Swaps in a minibinder against an Acidihalobacter SLT domain protein

The surface this binder covers is mostly helical and largely nonpolar, edged by the target's N-terminal tail and a loop that offers backbone hydrogen bonds. The target is a transglycosylase SLT domain-containing protein from Acidihalobacter, and the binder is a 64-residue miniprotein with three helices.

Target sequence: MEHVPAQVLAGIARVEGGKPGTVRVDANGTRDFGIMQVNSVWLPRLYRRFGITRSALRDNVCANVLAASYVLSRDYRRYGDWWQAVEAYHAGYALGAGVQYATRVMRFAINHGFDASGQILLADAGD

Starting binder: MDFFNFRRFFRFLEALRSRVESDVVSPLERAFQRQSNRPSKDVSSKELYRAIELASLLPYFLLS

This is the structural model for those sequences.
């Protein structure tokens, strides 16, 4: 498995329920931006790596999805497992706190084409 | 409005061209240009899943 699974990304989008322009403030004062709800802590790296600005992260779907893929890839590199990467996407280093989130995301991914072989079919996002 | 630092963005795309097939990079560039020209709150499911599909074509280690 060398690619970010498309159906996992679709699952995150569905579970987060964001839209272009969506901003949610977290309890620690950071903010989550856009359709994938990417956290503001990533903005310096996103700018350096991809040239993605705050407004692009908030409003541009392609930039937001690329940013989410970057975050998930960093987590996968750390844990070597897409389930744990999804837990960390939500909960950072506190993986146990992300289990229910990851279950919701991965249930969607499995039901829409993500399987043990790594084959990804993006046939139907919501139904 | 400047959604991107375009010098850094095009540097990223150029690095991709040396490491992935050109038929992956060109659609990605076009998708980003389309969204940059007309950002909209009413993004269709097709646009979302196309962005996801394109992002998923990149090896994870090129992102991280």
């Amino acid at each position: 498995m060398e690619h970010v699974p498309a159906q996992v990304l679709a699952g995150i989008a569905r579970v987060e329920g964001g839209k272009p322009g969506t901003v949610r403030v977290d309890a620690n004062g950071t903010r989550d931006f856009g359709i994938m709800q990417v956290n503001s802590v990533w903005l310096p790296r996103l700018y350096r790596r991809f040239g993605i600005t705050r407004s692009a992260l908030r409003d541009n779907v392609c930039a937001n999805v690329l940013a989410a893929s970057y975050v998930l890839s960093r987590d996968y590199r750390r844990y070597g497992d897409w389930w744990q990467a999804v837990e960390a996407y939500h909960a950072g280093y506190a993986l146990g706190a992300g289990v229910q989130y990851a279950t919701r995301v991965m249930r969607f991914a499995i039901n829409h084409g993500f399987d043990a072989s790594g084959q990804i079919l993006l046939a139907d996002a919501g139904d | 409005m400047d959604f991107f630092n375009f010098r850094r963005f095009f540097r990223f795309l150029e690095a991709l061209r040396s490491r992935v097939e050109s038929d992956v990079v060109s659609p990605l560039e076009r998708a980003f240009q389309r969204q940059s020209n007309r950002p909209s709150k009413d993004v269709s499911s097709k646009e979302l899943y196309r962005a996801i599909e394109l992002a998923s074509l990149l090896p994870y280690f090129l992102l991280s």

Nothing here is measured at the bench: the structures are predictions, and every outcome is a calculated judgment of the predicted interface. Each trial is made from and compared with the reference, meaning the best design so far. All swaps are in the binder.

Trial 1. Q35Y with L63V is strongly disfavored by the calculation. In the reference, Q35 on binder helix 2 lies against target N60 and C62, while L63 in the binder's tail rests on target F50 and S69. The variant cannot be placed reliably, so there are no new contacts to read. Tyrosine may crowd the first site, or valine may be too short for the second, but the effects cannot be separated.

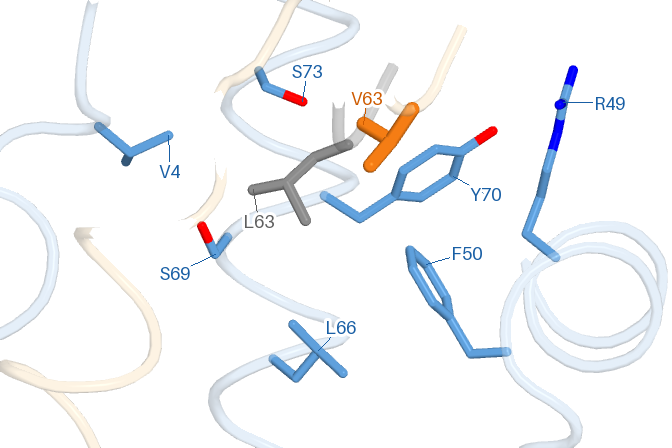
L63V near target F50, S69 and Y70, with the old side chain gray, the new one orange and target residues blue. In every panel, a dashed line is a polar contact in that particular model; the description keeps to bonds found in a majority of the models.

Trial 2. N5D makes no real difference to the calculation. In the binder's N-terminal loop, aspartate keeps asparagine's hydrogen bond to target Y47 and the backbone pairing with target G51, losing only the packing against G51. The two side chains are similar in shape and both can accept a hydrogen bond, which probably makes them interchangeable here.

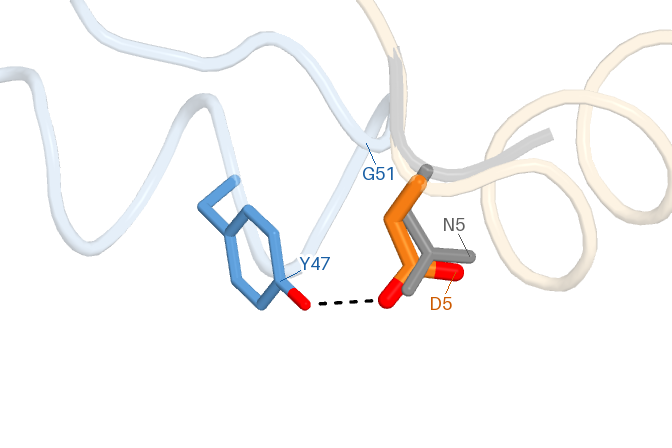
N5D with target Y47 and G51.

Trial 3. The calculation favors L57Q, which becomes the reference. This position on binder helix 3 hydrogen-bonds to target H3 through the backbone both before and after. Elsewhere, binder L63 gains a backbone hydrogen bond to target R49, and binder Y49 leaves target L122. Glutamine may suit an exposed spot better than leucine, but its own contacts do not explain the gain.

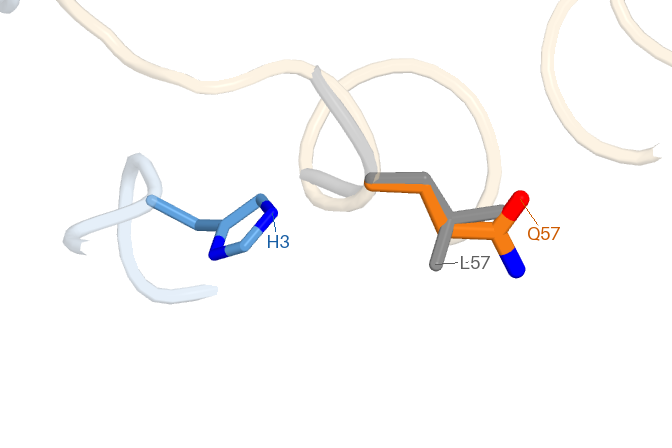
L57Q beside target H3.

Trial 4. P59V is disfavored. The proline, just past binder helix 3, sits against target M1 and H3. Valine instead meets target P5, S69, S73 and W82 in a shifted pose, and the backbone hydrogen bonds from binder Q57 to target H3 and binder Y60 to target E2 disappear. Proline's rigid ring probably holds this loop in register with the target's N-terminus.

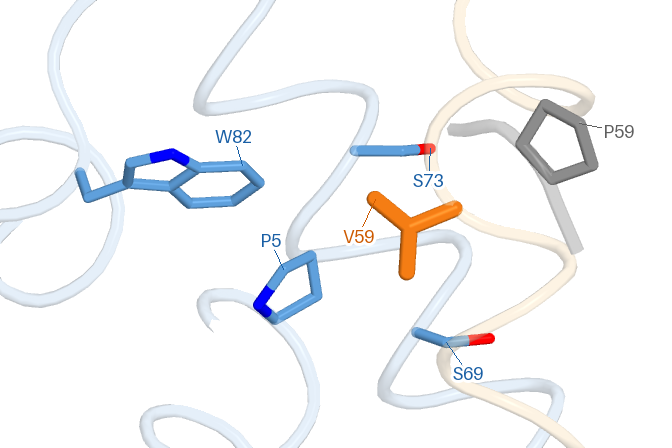
P59V with target P5, S69, S73 and W82, the old binder laid onto the new pose.

Trial 5. A51I is favored by the calculation and is carried forward. Alanine on binder helix 3 already touches target C62 and V65, and isoleucine keeps both while reaching V61. The likely explanation is that a larger aliphatic side chain fills spare room on a nonpolar patch without displacing anything.

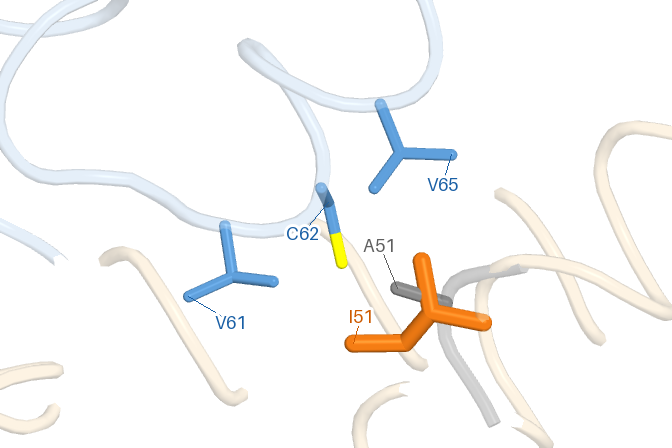
A51I against target V61, C62 and V65.

Trial 6. With F32Y, the design is disfavored. Phenylalanine on binder helix 2 packs against target C62, A63 and L66. Tyrosine hydrogen-bonds to the backbone of C62 but loses A63, and binder F3 and F4 adjust their contacts around target A56. Fitting a hydroxyl into this greasy site seems to cost more than the new bond returns.

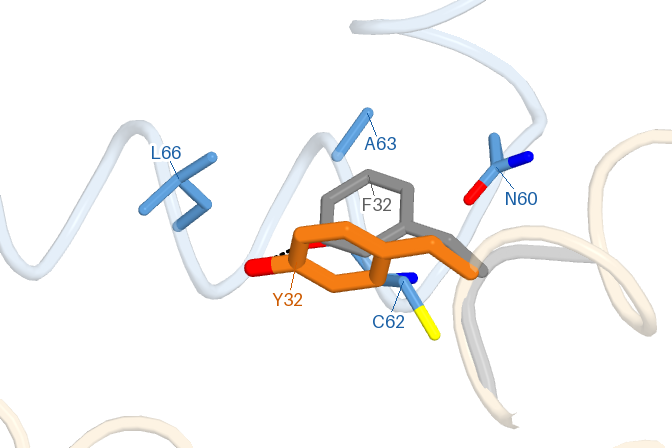
F32Y among target N60, C62, A63 and L66.

Trial 7. R8A leaves the calculation indifferent, so the reference keeps its arginine. That side chain, on binder helix 1, lies across target Y47 and G51, whereas alanine only grazes the area. Binder Q35 also picks up target V61. Since most of the side chain can go without a penalty, its packing probably contributes little.

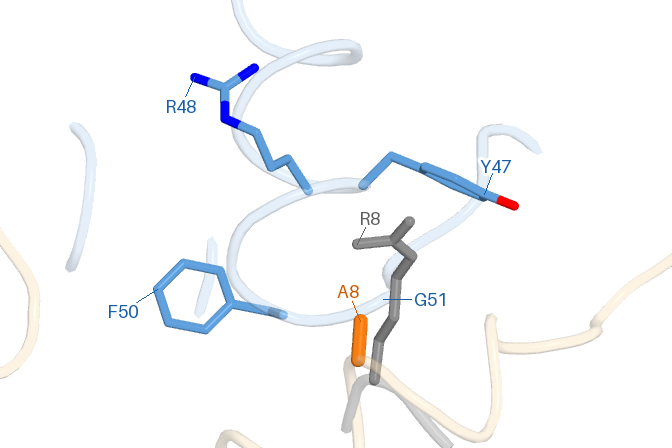
R8A near target Y47, R48, F50 and G51.

Trial 8. F3N is neither favored nor disfavored, and is not kept. Near the binder's N-terminus, asparagine gives up the ring's contact with target S55 but retains the backbone hydrogen bond to target T53. At least in this reference, the path of the chain appears to matter more than the aromatic ring.

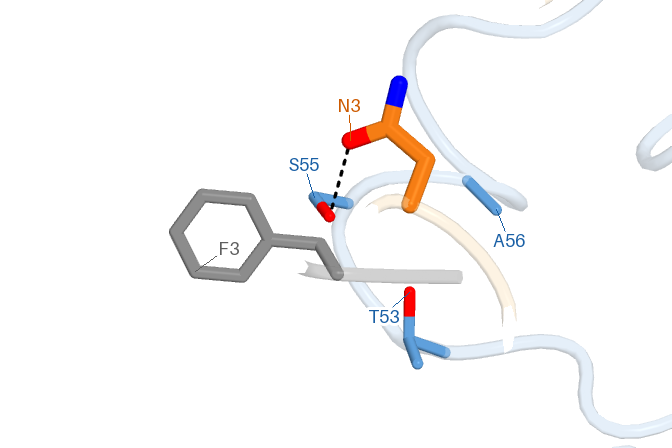
F3N with target T53, S55 and A56.

Trial 9. The calculation disfavors A31K. Alanine on binder helix 2 hardly reaches target C62, while lysine packs against it, and binder Y60 loses contact with target R77. The added contact may be a poor trade because it brings a charge toward a nonpolar patch with no evident acidic partner.

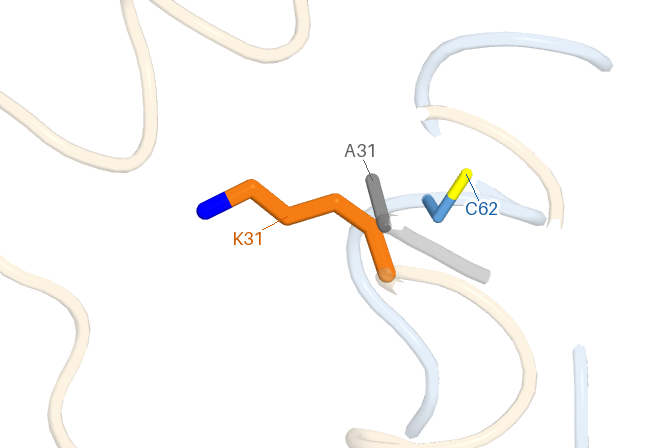
A31K beside target C62.

Trial 10. Together, F3Y and S56Y are heavily disfavored. In the reference, binder F3 contacts target T53 and S55, and the small S56 on helix 3 sits against target A6. No dependable pose emerges for the variant. Crowding at position 56 is plausible, especially as position 3 tolerates asparagine, but neither tyrosine is tested alone.

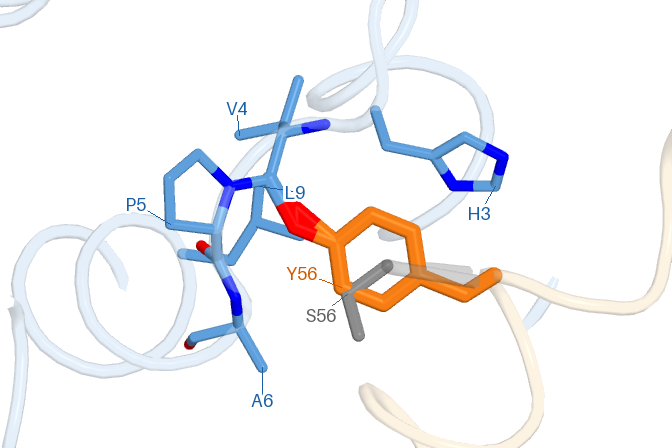
S56Y near target H3, V4, P5, A6 and L9.

Trial 11. L63E plus S64T is disfavored by the calculation. Binder L63 packs against target F50, S69 and Y70 and makes a backbone hydrogen bond to R49, while binder S64 touches target S73 and R74 and hydrogen-bonds to R77. After the swaps, this end of the binder only brushes target R45 and R49, and binder F3 loses its hydrogen bond to target T53. Glutamate is a poor chemical match for an aromatic patch, though threonine may share the blame.

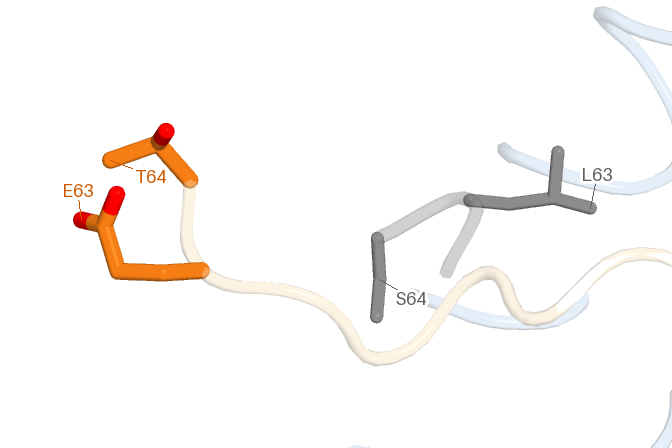
L63E and S64T, with the old binder laid onto the new pose and no target residue near enough to draw.

Trial 12. Y60F comes out about even in the calculation and is not adopted. In the binder's C-terminal loop, phenylalanine preserves tyrosine's backbone pairing with target E2 and its packing on E2, S73, Y76 and R77, and adds H3, V4 and W82. Meanwhile, binder P59 loses target H3 and binder L63 loses target F50. The hydroxyl looks dispensable, and the gains and losses may cancel.

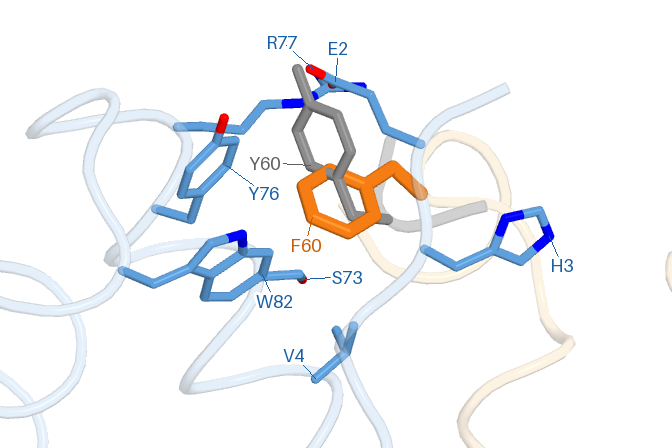
Y60F among target E2, H3, V4, S73, Y76, R77 and W82.

Trial 13. I52K is sharply disfavored. Isoleucine on binder helix 3 sits in a pocket formed by target A6, L9, A10 and V65, and with lysine the complex has no trustworthy pose. Those side chains offer nothing to compensate a buried charge, which is the likely cause.

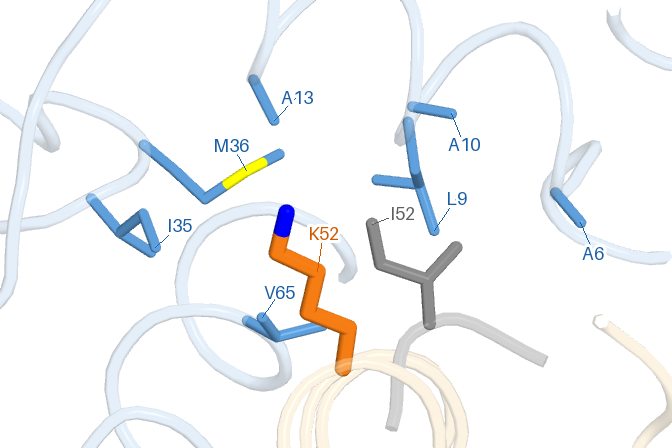
I52K near target A6, L9, A10 and V65, with the variant laid onto the earlier design's pose.

Trial 14. The calculation favors A55V, making it the new reference. Alanine on binder helix 3 falls just short of packing against target V65 and S69. Valine settles against V65 and L66, and binder F3 gains target A56. As at position 51, one helical turn away, extra nonpolar bulk appears to close a gap.

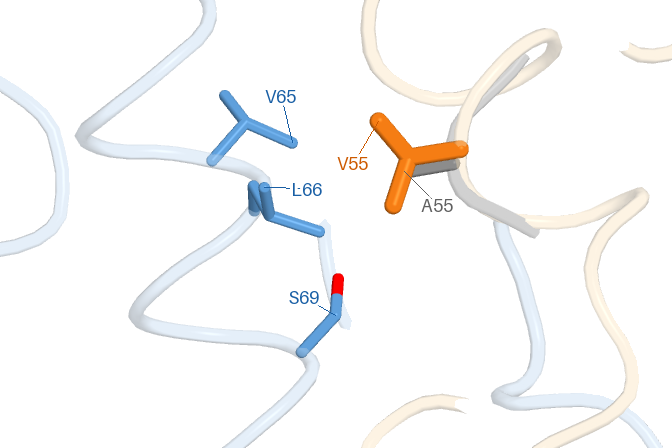
A55V with target V65, L66 and S69.

Trial 15. Q35S with Y60M is strongly favored, and both swaps are carried forward. On binder helix 2, serine keeps glutamine's contact with target C62 but drops V61. Methionine retains the backbone pairing with target E2 and the packing on E2, S73 and Y76, and extends to H3, V4 and W82. Binder F3 also gains a backbone pairing with target T53, while binder L63 loses its bond to target R49. A flexible methionine may fit this pocket well, or serine may relieve crowding. Neither can take the credit alone, particularly since phenylalanine at position 60 reaches the same extra residues without benefit.

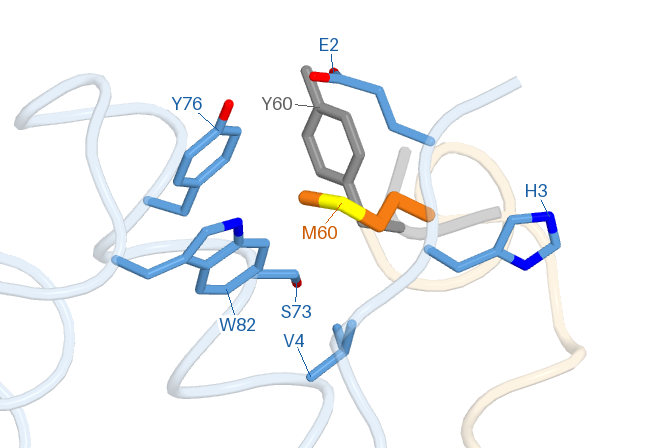
Y60M among target E2, H3, V4, S73, Y76 and W82.

Trial 16. F32Y, made on this newer reference, is strongly disfavored by the calculation. Phenylalanine packs against target C62 and L66. Tyrosine leaves L66 for N60 and A63, stays on C62, and forms a backbone hydrogen bond with N60. At the same time, binder F3 loses its hydrogen bonds to target T53 and its contact with S55. As in trial 6, accommodating the hydroxyl seems to disturb the surrounding fit, this time at greater cost.

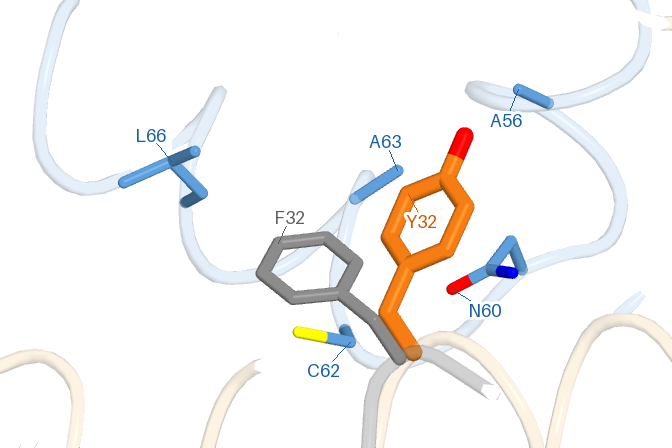
F32Y near target A56, N60, C62, A63 and L66.

The best design overall is the one from trial 15, carrying Q35S, A51I, A55V, L57Q and Y60M. It is strongly favored over the start, and its interface is predicted with confidence.

Final binder: MDFFNFRRFFRFLEALRSRVESDVVSPLERAFQRSSNRPSKDVSSKELYRIIELVSQLPMFLLS

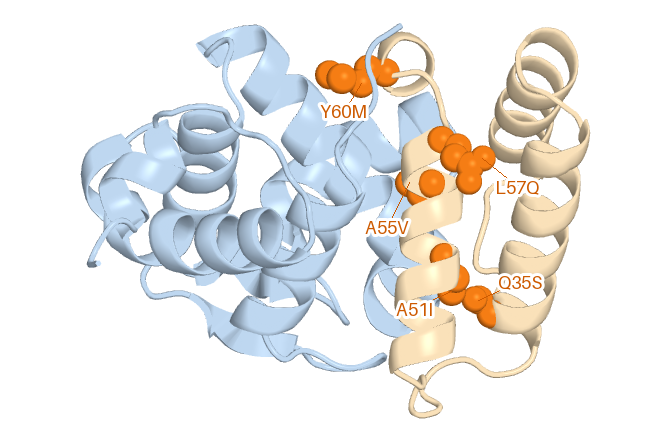
The final complex, with the target pale blue, the binder pale orange and the side chains that differ from the start as orange spheres.

For this target, the predictions favor a closely packed nonpolar center. Binder helix 3 supplies most of it, with I52 in the pocket of target A6, L9, A10 and V65, and with I51 and V55, both preferred to alanine, covering target V61, C62, V65 and L66. Beside them, binder position 32 does better with phenylalanine than tyrosine.

At the edges, the modelled interface leans on backbone hydrogen bonds, from binder positions 3 and 5 to target T53 and G51, and from the stretch around binder P59 to target E2 and H3. Proline is preferred to valine at binder position 59, and glutamine to leucine at 57. Binder M60 and S35 are favored as a pair, and leucine at 63 is a reasonable match for target F50 and Y70, although it is never swapped alone. Binder positions 3, 5 and 8 each tolerate the alternative tested singly.

The predictions argue against lysine at binder positions 31 and 52 and against a ring hydroxyl at 32, even when it comes with a new hydrogen bond. Tyrosine at 35 or 56 and glutamate at 63 also deserve caution, though the evidence against them comes only from paired swaps.